The target is the DUF4412 domain-containing protein from Povalibacter.

Target sequence: MLRNTRVHWFAASLGMCAFFSGQALAADVYQGTVKFKNAAGKPVTATLVITLDKAMAEEDRKAVAEQVKANPDSAKSVLAGKPQLGTIQAEDRSVPIRFASVTPMDNGDSVIVISDEPMGFLGGSKKSKKGFDLTYAMISTKASGPGKGEIGPAAKIKWMDSGAPAPVRYDNQIVWIEDVTKTPKP

Starting binder: KLLSYELYEKFFEEQDKFHKEVYEKFVGDGDPDDISDEDIEKMYEKYEKFLDNWEKYIREYLQ

Computed backbone of the complex, before any changes:
């Protein structure tokens, strides 16, 4: 029943949505623009590409949540044991997707992808805190225009009691993803 | 009832504001790499409470 559905991935975002059998994504490519300062403090604009080759089954998402809730420090190792679902790429960096969730909204979809590897710094900070070693990206697409999102290129993730992944950041900057578009893979 | 895109965007804006407030409180002019593990856990607890409040709000909205 939709009334009993909990929003699971939205712990990092408002996109808490009706929990229903997940929509399997065909292989899709999402593309957007990120702006950050590099290690020298120079502004950089780059293209972020998220490629989803496979859907993640709901039972696999729940299993990750249960395992990490039982041992929060195990998130990286739990995710590393999962099949690669795709990639997150920006500039010369590419990290494997180990967790994916797609949730429909009234005017588009919300997509969460998590990697067991950090992408380095795409934000204003030149450094990462030790233990912040995952990449988290959350994007939305619109049926009638460009979408948007955010990326945490060096995050710590906690799975909440609801099963939703929650990114934890220690810096003051969100790296926004602008002008998100979706292209079906050939 | 599907989640509205506008509410989704409002959460992003509120989360950004919240992160900036927490950062100012715990880091301020300091180096974020110097934050103690204890202070990181306090920041995390505040963030988790923020998310719990939004999760409750959204659950009620979807009804």
């Amino acid at each position: 029943m939709l009334r009993n559905t909990r929003v699971h991935w939205f712990a990092a975002s408002l996109g808490m949505c009706a929990f229903f059998s997940g929509q399997a994504l065909a292989a899709d490519v999402y593309q957007g623009t990120v702006k950050f300062k590099n290690a020298a403090g120079k502004p950089v604009t780059a293209t972020l590409v998220i490629t989803l080759d496979k859907a993640m089954a709901e039972e696999d998402r729940k299993a990750v949540a249960e395992q990490v809730k039982a041992n929060p420090d195990s998130a990286k190792s739990v995710l590393a044991g999962k099949p690669q679902l795709g990639t997150i790429q920006a500039e010369d960096r590419s990290v494997p997707i180990r967790f994916a969730s797609v949730t429909p909204m009234d005017n588009g979809d919300s997509v969460i992808v998590i990697s067991d590897e950090p992408m380095g710094f795409l934000g204003g900070s030149k450094k990462s805190k030790k233990g912040f070693d995952l990449t988290y990206a959350m994007i939305s697409t619109k049926a009638s225009g460009p979408g948007k999102g955010e990326i945490g290129p060096a995050a710590k993730i906690k799975w909440m009691d609801s099963g939703a992944p929650a990114p934890v950041r220690y810096d003051n900057q969100i790296v926004w993803i602008e002008d998100v578009t979706k292209t079906p893979k050939p | 009832k599907l989640l509205s895109y506008e509410l989704y965007e409002k959460f992003f804006e509120e989360q950004d504001k919240f992160h900036k407030e927490v950062y100012e409180k715990f880091v301020g002019d300091g180096d974020p790499d110097d934050i103690s593990d204890e202070d990181i856990e306090k920041m995390y607890e505040k963030y988790e409470k923020f998310l719990d409040n939004w999760e409750k709000y959204i659950r009620e909205y979807l009804q």

The structures and binding effects described here may be plausible, but all are computed and none is measured.

## Variant 1: positions 7 and 51

Swapping the starting binder's leucine 7 to methionine and leucine 51 to glutamate is predicted to impair binding. Leu7 has no stable partner, whereas Leu51, in the second helix, rests against target Met160. The variant cannot be placed reliably on the target, perhaps because a carboxylate suits that nonpolar surface poorly. The starting design remains the template, the basis for further swaps.

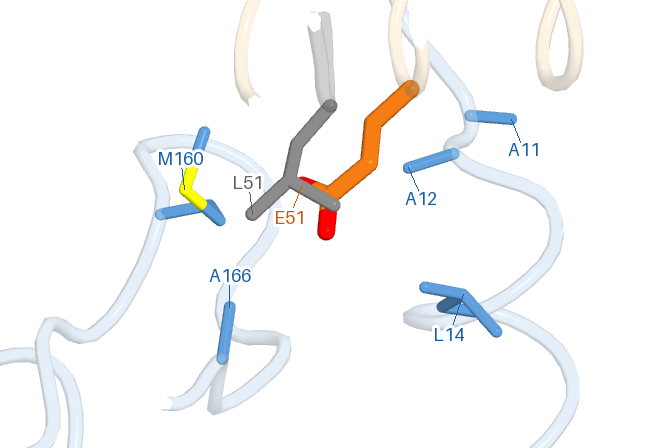
Leucine 51 (gray) to glutamate (orange), with target residues including Met160 and Ala166 in blue. The close-ups each come from a single predicted structure, whose polar contacts are dashed; the text counts only contacts that most of the models share.

## Variant 2: positions 3 and 51

With leucine 3 changed to isoleucine and leucine 51 to phenylalanine, the design ranks far higher. Ile3, in the N-terminal loop, keeps a backbone hydrogen bond to target Asp106 but gives up packing against target Met105. Phe51 extends its reach from target Met160 to Ala166 and Pro167. The binder also shifts, and its Gln15 gains a hydrogen bond to target Arg169.

Fuller coverage of a nonpolar patch is a likely explanation, although the two swaps are not separated. Both enter the template.

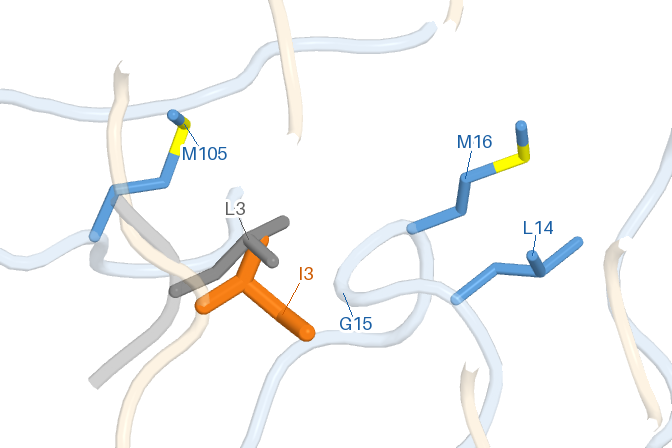
Leucine 3 to isoleucine, with target Leu14, Met16 and Met105.

## Variant 3: positions 16, 33, 40 and 48

Aspartate 16 to serine, aspartate 33 to asparagine, isoleucine 40 to arginine and glutamate 48 to glutamine are together expected to hurt badly. In the template, Asp16 meets target Trp176, Asp33 hydrogen-bonds to the target loop around Ser125, Ile40 lies against target Phe132 and Tyr170, and Glu48 touches target Lys158. No dependable complex emerges. Removing three acids and adding a base may be a poor match for this lysine-rich site.

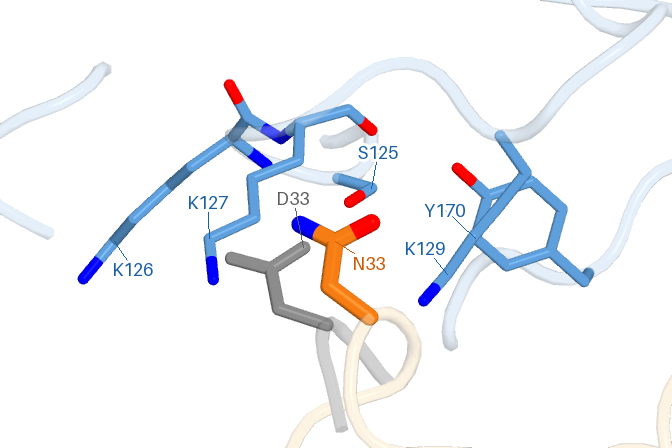
Aspartate 33 to asparagine, overlaid on the template's pose, with target Ser125, Lys126, Lys127 and Lys129.

## Variant 4: positions 2 and 3

The predicted effect of leucine 2 to methionine with isoleucine 3 to leucine is negative. Met2 touches target Met105 and Asp106 just as Leu2 does, and Leu3 preserves the backbone bond to target Asp106. These contacts do not explain the decline, and the template stays.

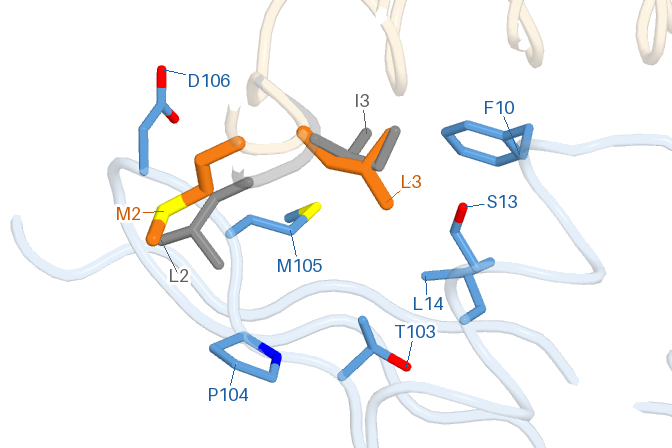
Leucine 2 to methionine and isoleucine 3 to leucine, with target Pro104, Met105 and Asp106.

## Variant 5: positions 8, 23, 52 and 55

A variant combining tyrosine 8 to isoleucine, tyrosine 23 to histidine, aspartate 52 to tryptophan and glutamate 55 to asparagine ranks lower. Ile8, in the first helix, retains only target Met105, losing Met138 and the hydrogen bonds to the target backbone. His23 gains a hydrogen bond to target Asn172. Trp52 exchanges a salt bridge with target Lys158 for a glancing contact with Met160, and Asn55 bonds to the side chain of target Ser162 but no longer its backbone. The polar losses on the second helix may contribute.

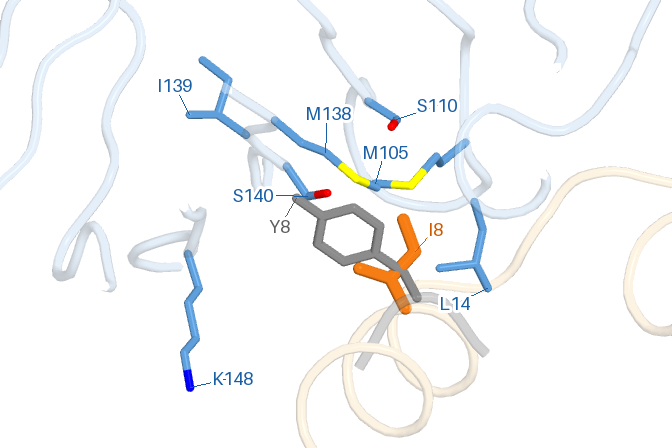
Tyrosine 8 to isoleucine, with target Met105, Met138, Ser140 and Lys148.

## Variant 6: positions 2 and 48

Changing leucine 2 to glutamine and glutamate 48 to lysine is computed to be strongly unfavorable. The binder's placement becomes uncertain, so only the old contacts offer clues. Glutamine puts a polar amide where Leu2 covers target Met105, and Lys48 would bring a positive charge near target Lys158. Either could be costly.

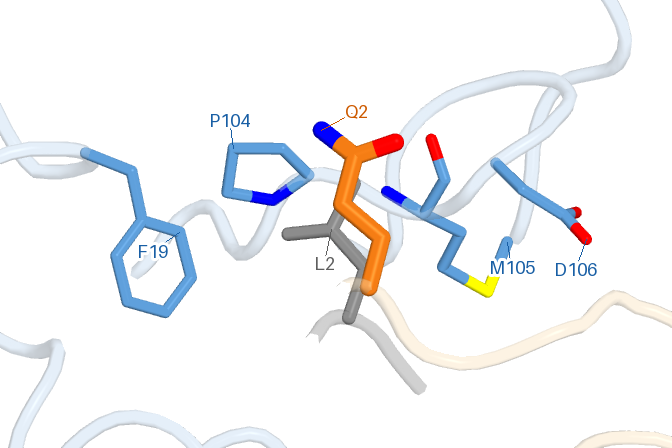
Leucine 2 to glutamine, with target Pro104, Met105 and Asp106.

## Variant 7: positions 2, 3, 32 and 51

Leucine 2 to phenylalanine, isoleucine 3 to valine, proline 32 to aspartate and phenylalanine 51 to tryptophan give a design that ranks far lower. Yet Phe2 adds target Pro104, Val3 keeps its backbone bond, and Trp51 adds target Lys158 and a hydrogen bond to the Pro167 backbone. Asp32 trades packing on target Tyr170 for a bond to the Asn172 backbone. Elsewhere, binder Tyr8 loses its bond to target Ser140. No single cause stands out, but extra contacts evidently need not mean a better fit.

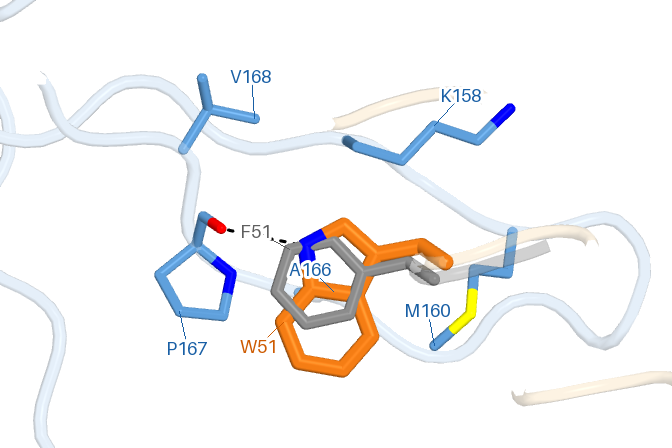
Phenylalanine 51 to tryptophan, with target Lys158, Met160, Ala166 and Pro167.

## Variant 8: positions 33 and 58

Aspartate 33 to glutamate, paired with isoleucine 58 to tryptophan, is predicted to impair binding severely. In the loop between the helices, Glu33 keeps the backbone bond to target Lys129 but loses the contacts with target Ser125, Lys126 and Lys127. Neither residue at position 58 engages the target steadily. The longer acid may overshoot its hydrogen-bond partners, though the bulky tryptophan could also disturb the binder.

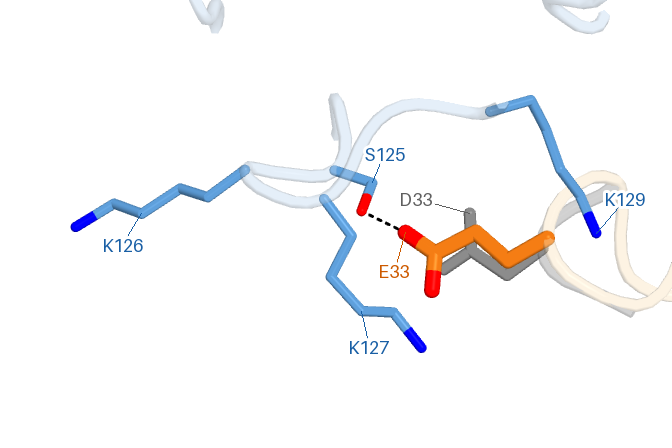
Aspartate 33 to glutamate, with target Ser125, Lys126, Lys127 and Lys129.

## Variant 9: positions 55 and 63

For glutamate 55 to asparagine with glutamine 63 to isoleucine, the predicted effect is strongly negative. Asn55 still touches target Met160 but forms no hydrogen bond to target Ser162. The terminal residue, previously unengaged, now packs against target Ser162 and Ala164. The binder moves, and its Gln15 and His19 both lose target Arg169, suggesting that changes at one end can loosen distant contacts.

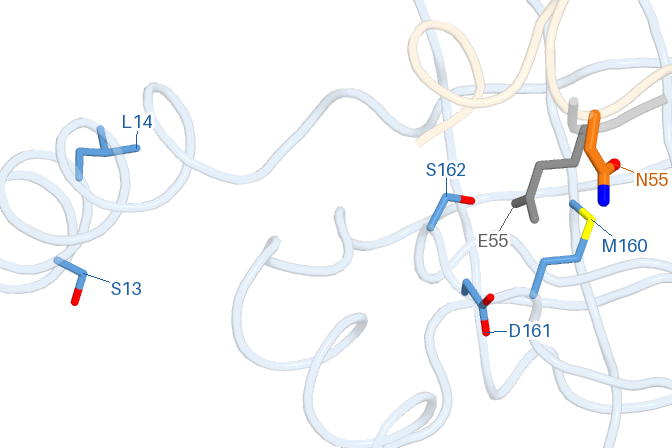
Glutamate 55 to asparagine, with target Met160, Asp161 and Ser162.

## Variant 10: positions 23, 51, 52 and 62

Swapping tyrosine 23 to asparagine, phenylalanine 51 to asparagine, aspartate 52 to glutamate and leucine 62 to isoleucine is expected to hurt. Asn51 no longer reaches target Pro167, and Glu52 lies against target Met160 instead of pairing with Lys158. Asn23 gains a bond to the backbone of target Asp171, and Ile62 finds target Trp9. These gains apparently do not offset the missing ring and salt bridge.

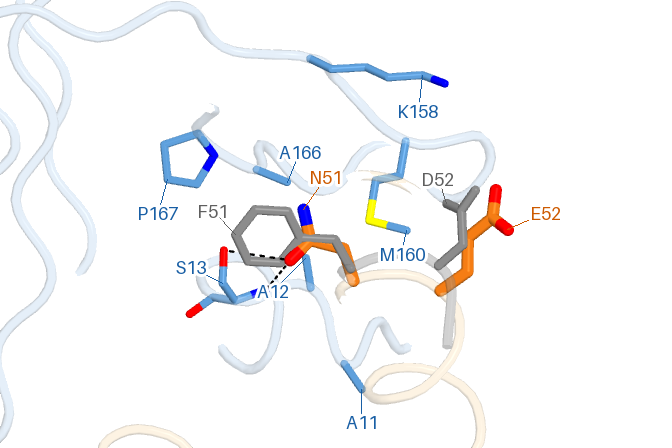
Phenylalanine 51 to asparagine and aspartate 52 to glutamate, with target Lys158, Met160, Ala166 and Pro167.

## Variant 11: positions 8, 51, 52 and 55

Tyrosine 8 to methionine, phenylalanine 51 to tyrosine, aspartate 52 to glutamate and glutamate 55 to tyrosine are computed to be very unfavorable together. Met8 keeps only target Met105, and Tyr51 slips off target Met160. Glu52 abandons the salt bridge for target Met160 and Ser162, while Tyr55 leaves those two for target Ala164. Binder Phe12 also loses target Met138 and Glu150. With both helices affected, no single swap can be blamed.

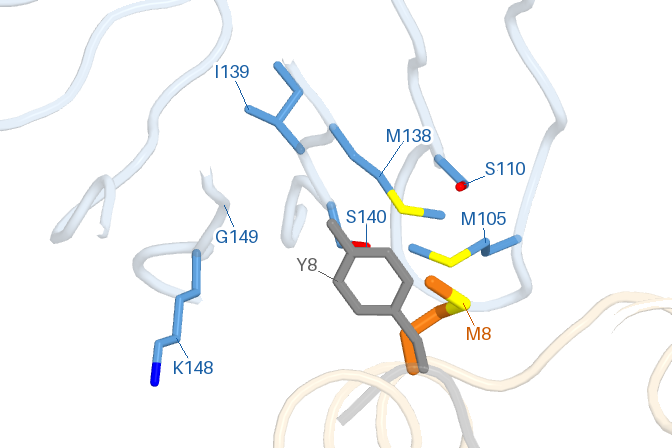
Tyrosine 8 to methionine, with target Met105, Met138 and Ser140.

## Variant 12: positions 5, 12, 32 and 58

After tyrosine 5 to valine, phenylalanine 12 to threonine, proline 32 to glutamine and isoleucine 58 to aspartate, the design ranks far lower. In the template, Tyr5 packs against target Met105 and Lys142 and hydrogen-bonds to Ser140, while Phe12 spans target Met138, Gly149 and Trp176. Pro32 touches target Tyr170, and Ile58 has no regular partner. The variant finds no convincing bound arrangement, plausibly because small branched side chains cannot replace two broad rings on the target's strands.

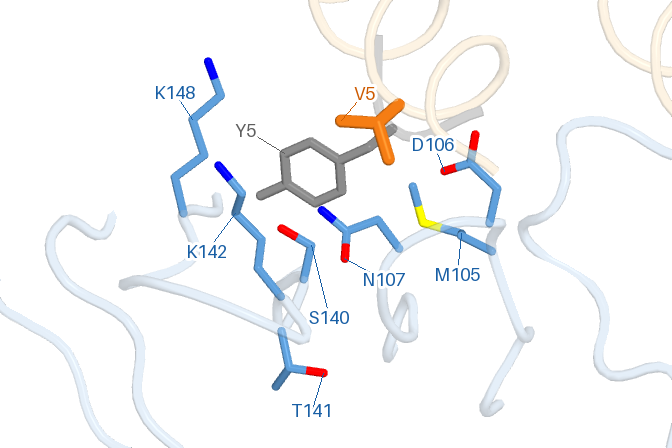
Tyrosine 5 to valine, overlaid on the template's pose, with target Met105, Ser140 and Lys142.

## Variant 13: positions 2 and 47

Leucine 2 to phenylalanine with tyrosine 47 to leucine is expected to hurt greatly. The template's Leu2 sits against target Met105 and Asp106, and its Tyr47 against target Val168 and Arg169. The new complex is too uncertain to interpret. Excess bulk at position 2 and lost reach at position 47 are both possible causes.

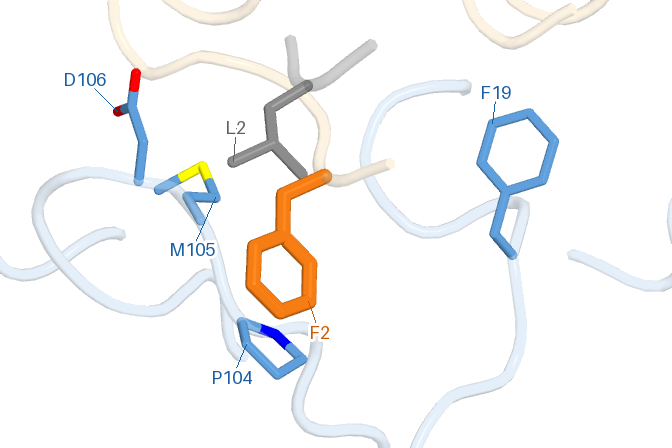
Leucine 2 to phenylalanine, with target Pro104, Met105 and Asp106.

## Variant 14: positions 8 and 58

Changing tyrosine 8 to leucine and isoleucine 58 to valine is predicted to improve binding. Leu8 keeps target Met105 but sheds the tyrosine's other contacts, including hydrogen bonds to the backbone of target Ser140 and Lys148. Val58 picks up target Ser13.

The contacts do not readily explain the gain. Isoleucine and methionine at position 8 show the same reduced packing in lower-ranked variants, so the difference may lie in leucine's shape or in the accompanying swaps. Leu8 and Val58 join the template.

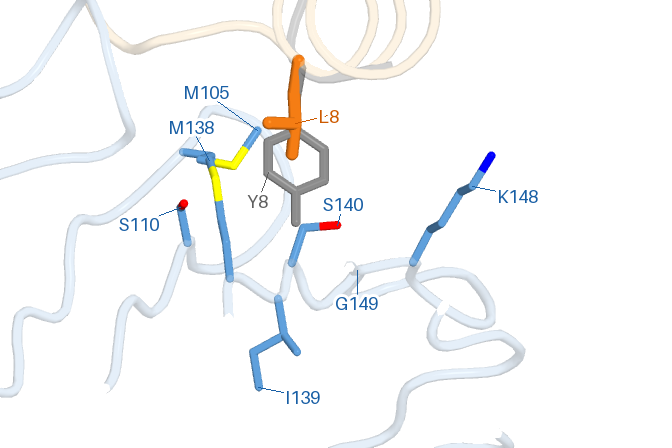
Tyrosine 8 to leucine, with target Met105, Met138, Ser140 and Lys148.

## Variant 15: positions 44 and 59

With tyrosine 44 to valine and arginine 59 to lysine, the predicted effect is about neutral. Val44 retains target Val168 and exchanges target Lys156 for Phe132, while position 59 has no lasting contact either way. One packing partner seems to substitute for another. Neither swap is kept.

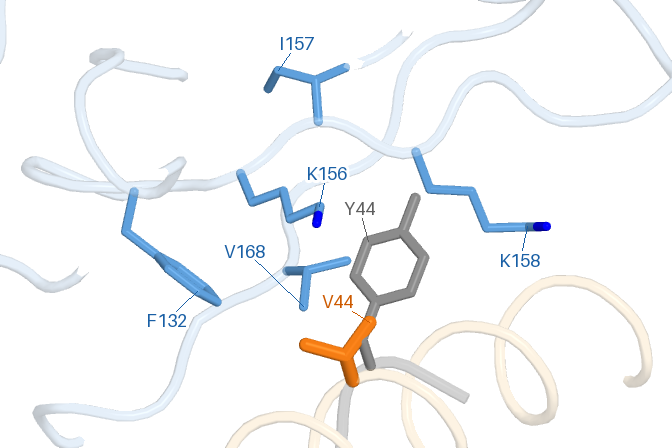
Tyrosine 44 to valine, with target Phe132, Lys156 and Val168.

## Variant 16: positions 2, 3, 4 and 52

Leucine 2 to lysine, isoleucine 3 to glutamate, serine 4 to histidine and aspartate 52 to glutamine are computed to be highly unfavorable. Lys2 and Glu3 disengage, breaking the backbone bond to target Asp106. His4 meets target Trp9, and Gln52 settles against target Met160. As the binder shifts, its Tyr5 and Leu8 also leave target Met105. The charged N-terminus probably undoes the hydrophobic cluster around that methionine.

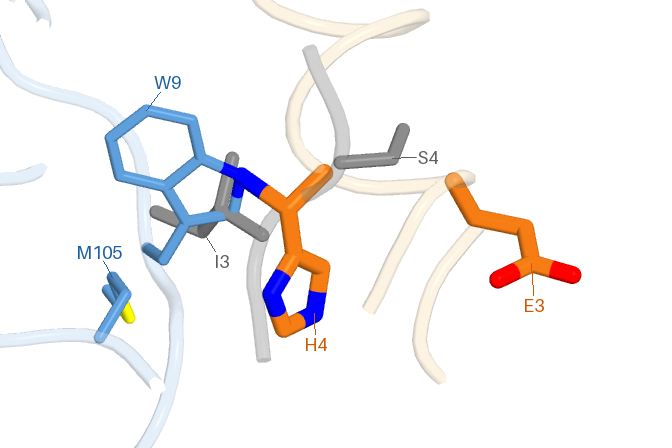
Isoleucine 3 to glutamate and serine 4 to histidine, with the template overlaid on the new pose beside target Trp9 and Met105.

## Variant 17: positions 23, 32, 59 and 62

A variant carrying tyrosine 23 to isoleucine, proline 32 to alanine, arginine 59 to lysine and leucine 62 to methionine ranks higher. Ile23 keeps target Asn172 while releasing Tyr170 and Asp171, and the backbones of binder Ala32 and Gly30 both gain hydrogen bonds to that asparagine. Lys59 and Met62 have no consistent partners.

Unlike proline, alanine has a backbone NH and no constraining ring, which may let the loop settle against the target. The individual contributions remain unresolved, and all four swaps enter the template.

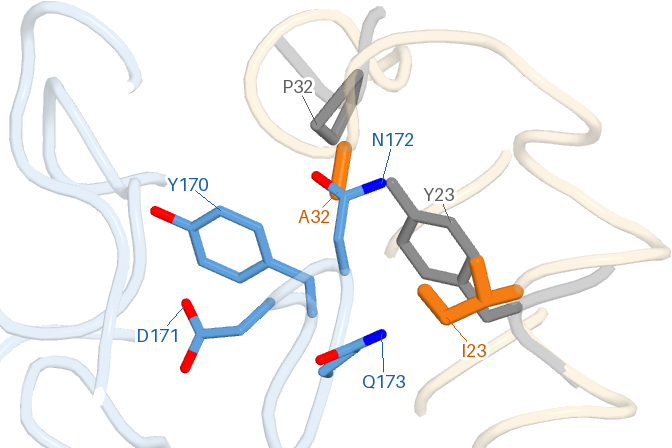
Proline 32 to alanine and tyrosine 23 to isoleucine, with target Tyr170, Asp171 and Asn172.

## Variant 18: positions 3 and 55

Isoleucine 3 to leucine with glutamate 55 to aspartate leaves predicted binding essentially unchanged. Leu3 keeps the bond to target Asp106 and adds packing on Met105. Asp55 preserves the hydrogen bonds to target Ser162 and the Asp161 backbone while avoiding glutamate's close approach to that residue's negative charge. Either acid appears to serve, and the template is retained.

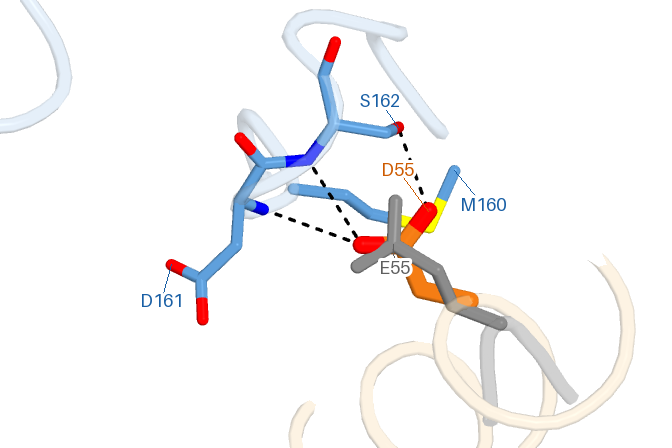
Glutamate 55 to aspartate, with target Met160, Asp161 and Ser162.

## What the target favors

The best design overall is variant 17, which ranks far higher than the start and has a confidently predicted interface. It carries Ile3, Leu8, Ile23, Ala32, Phe51, Val58, Lys59 and Met62.

Final binder: KLISYELLEKFFEEQDKFHKEVIEKFVGDGDADDISDEDIEKMYEKYEKFFDNWEKYVKEYMQ

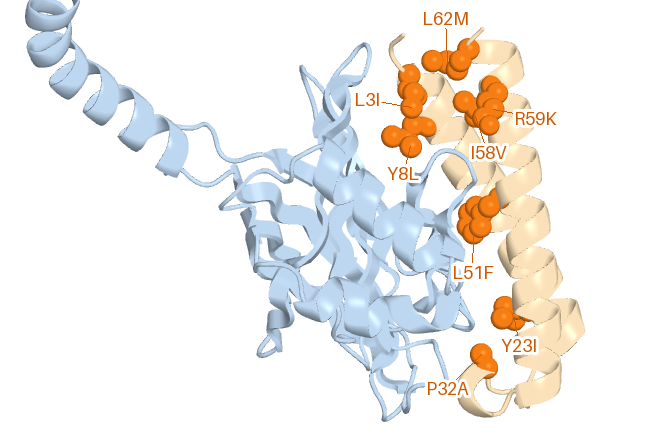
The final complex, with the target pale blue, the binder pale orange and side chains that differ from the start as orange spheres.

The predictions favor nonpolar side chains laid across the target's strands. Binder Leu2, Tyr5 and Leu8 surround target Met105, Phe12 covers target Gly149 and Trp176, and Ile40 and Tyr47 meet target Phe132 and Val168, respectively. At position 51, phenylalanine appears best suited to target Met160, Ala166 and Pro167; variants with polar residues or larger rings there rank lower, though always alongside other swaps.

Around this packing, the predictions favor well-placed polar groups: the backbone of residue 3 paired with target Asp106, a short aspartate at 33 for the target's Ser125 loop, a backbone around Ala32 free to bond with target Asn172, aspartate at 52 facing target Lys158, and either acid at 55 for target Ser162. They argue against polar or aromatic residues at position 2, smaller side chains at 5, 12 and 47, and added positive charge near the target's lysines.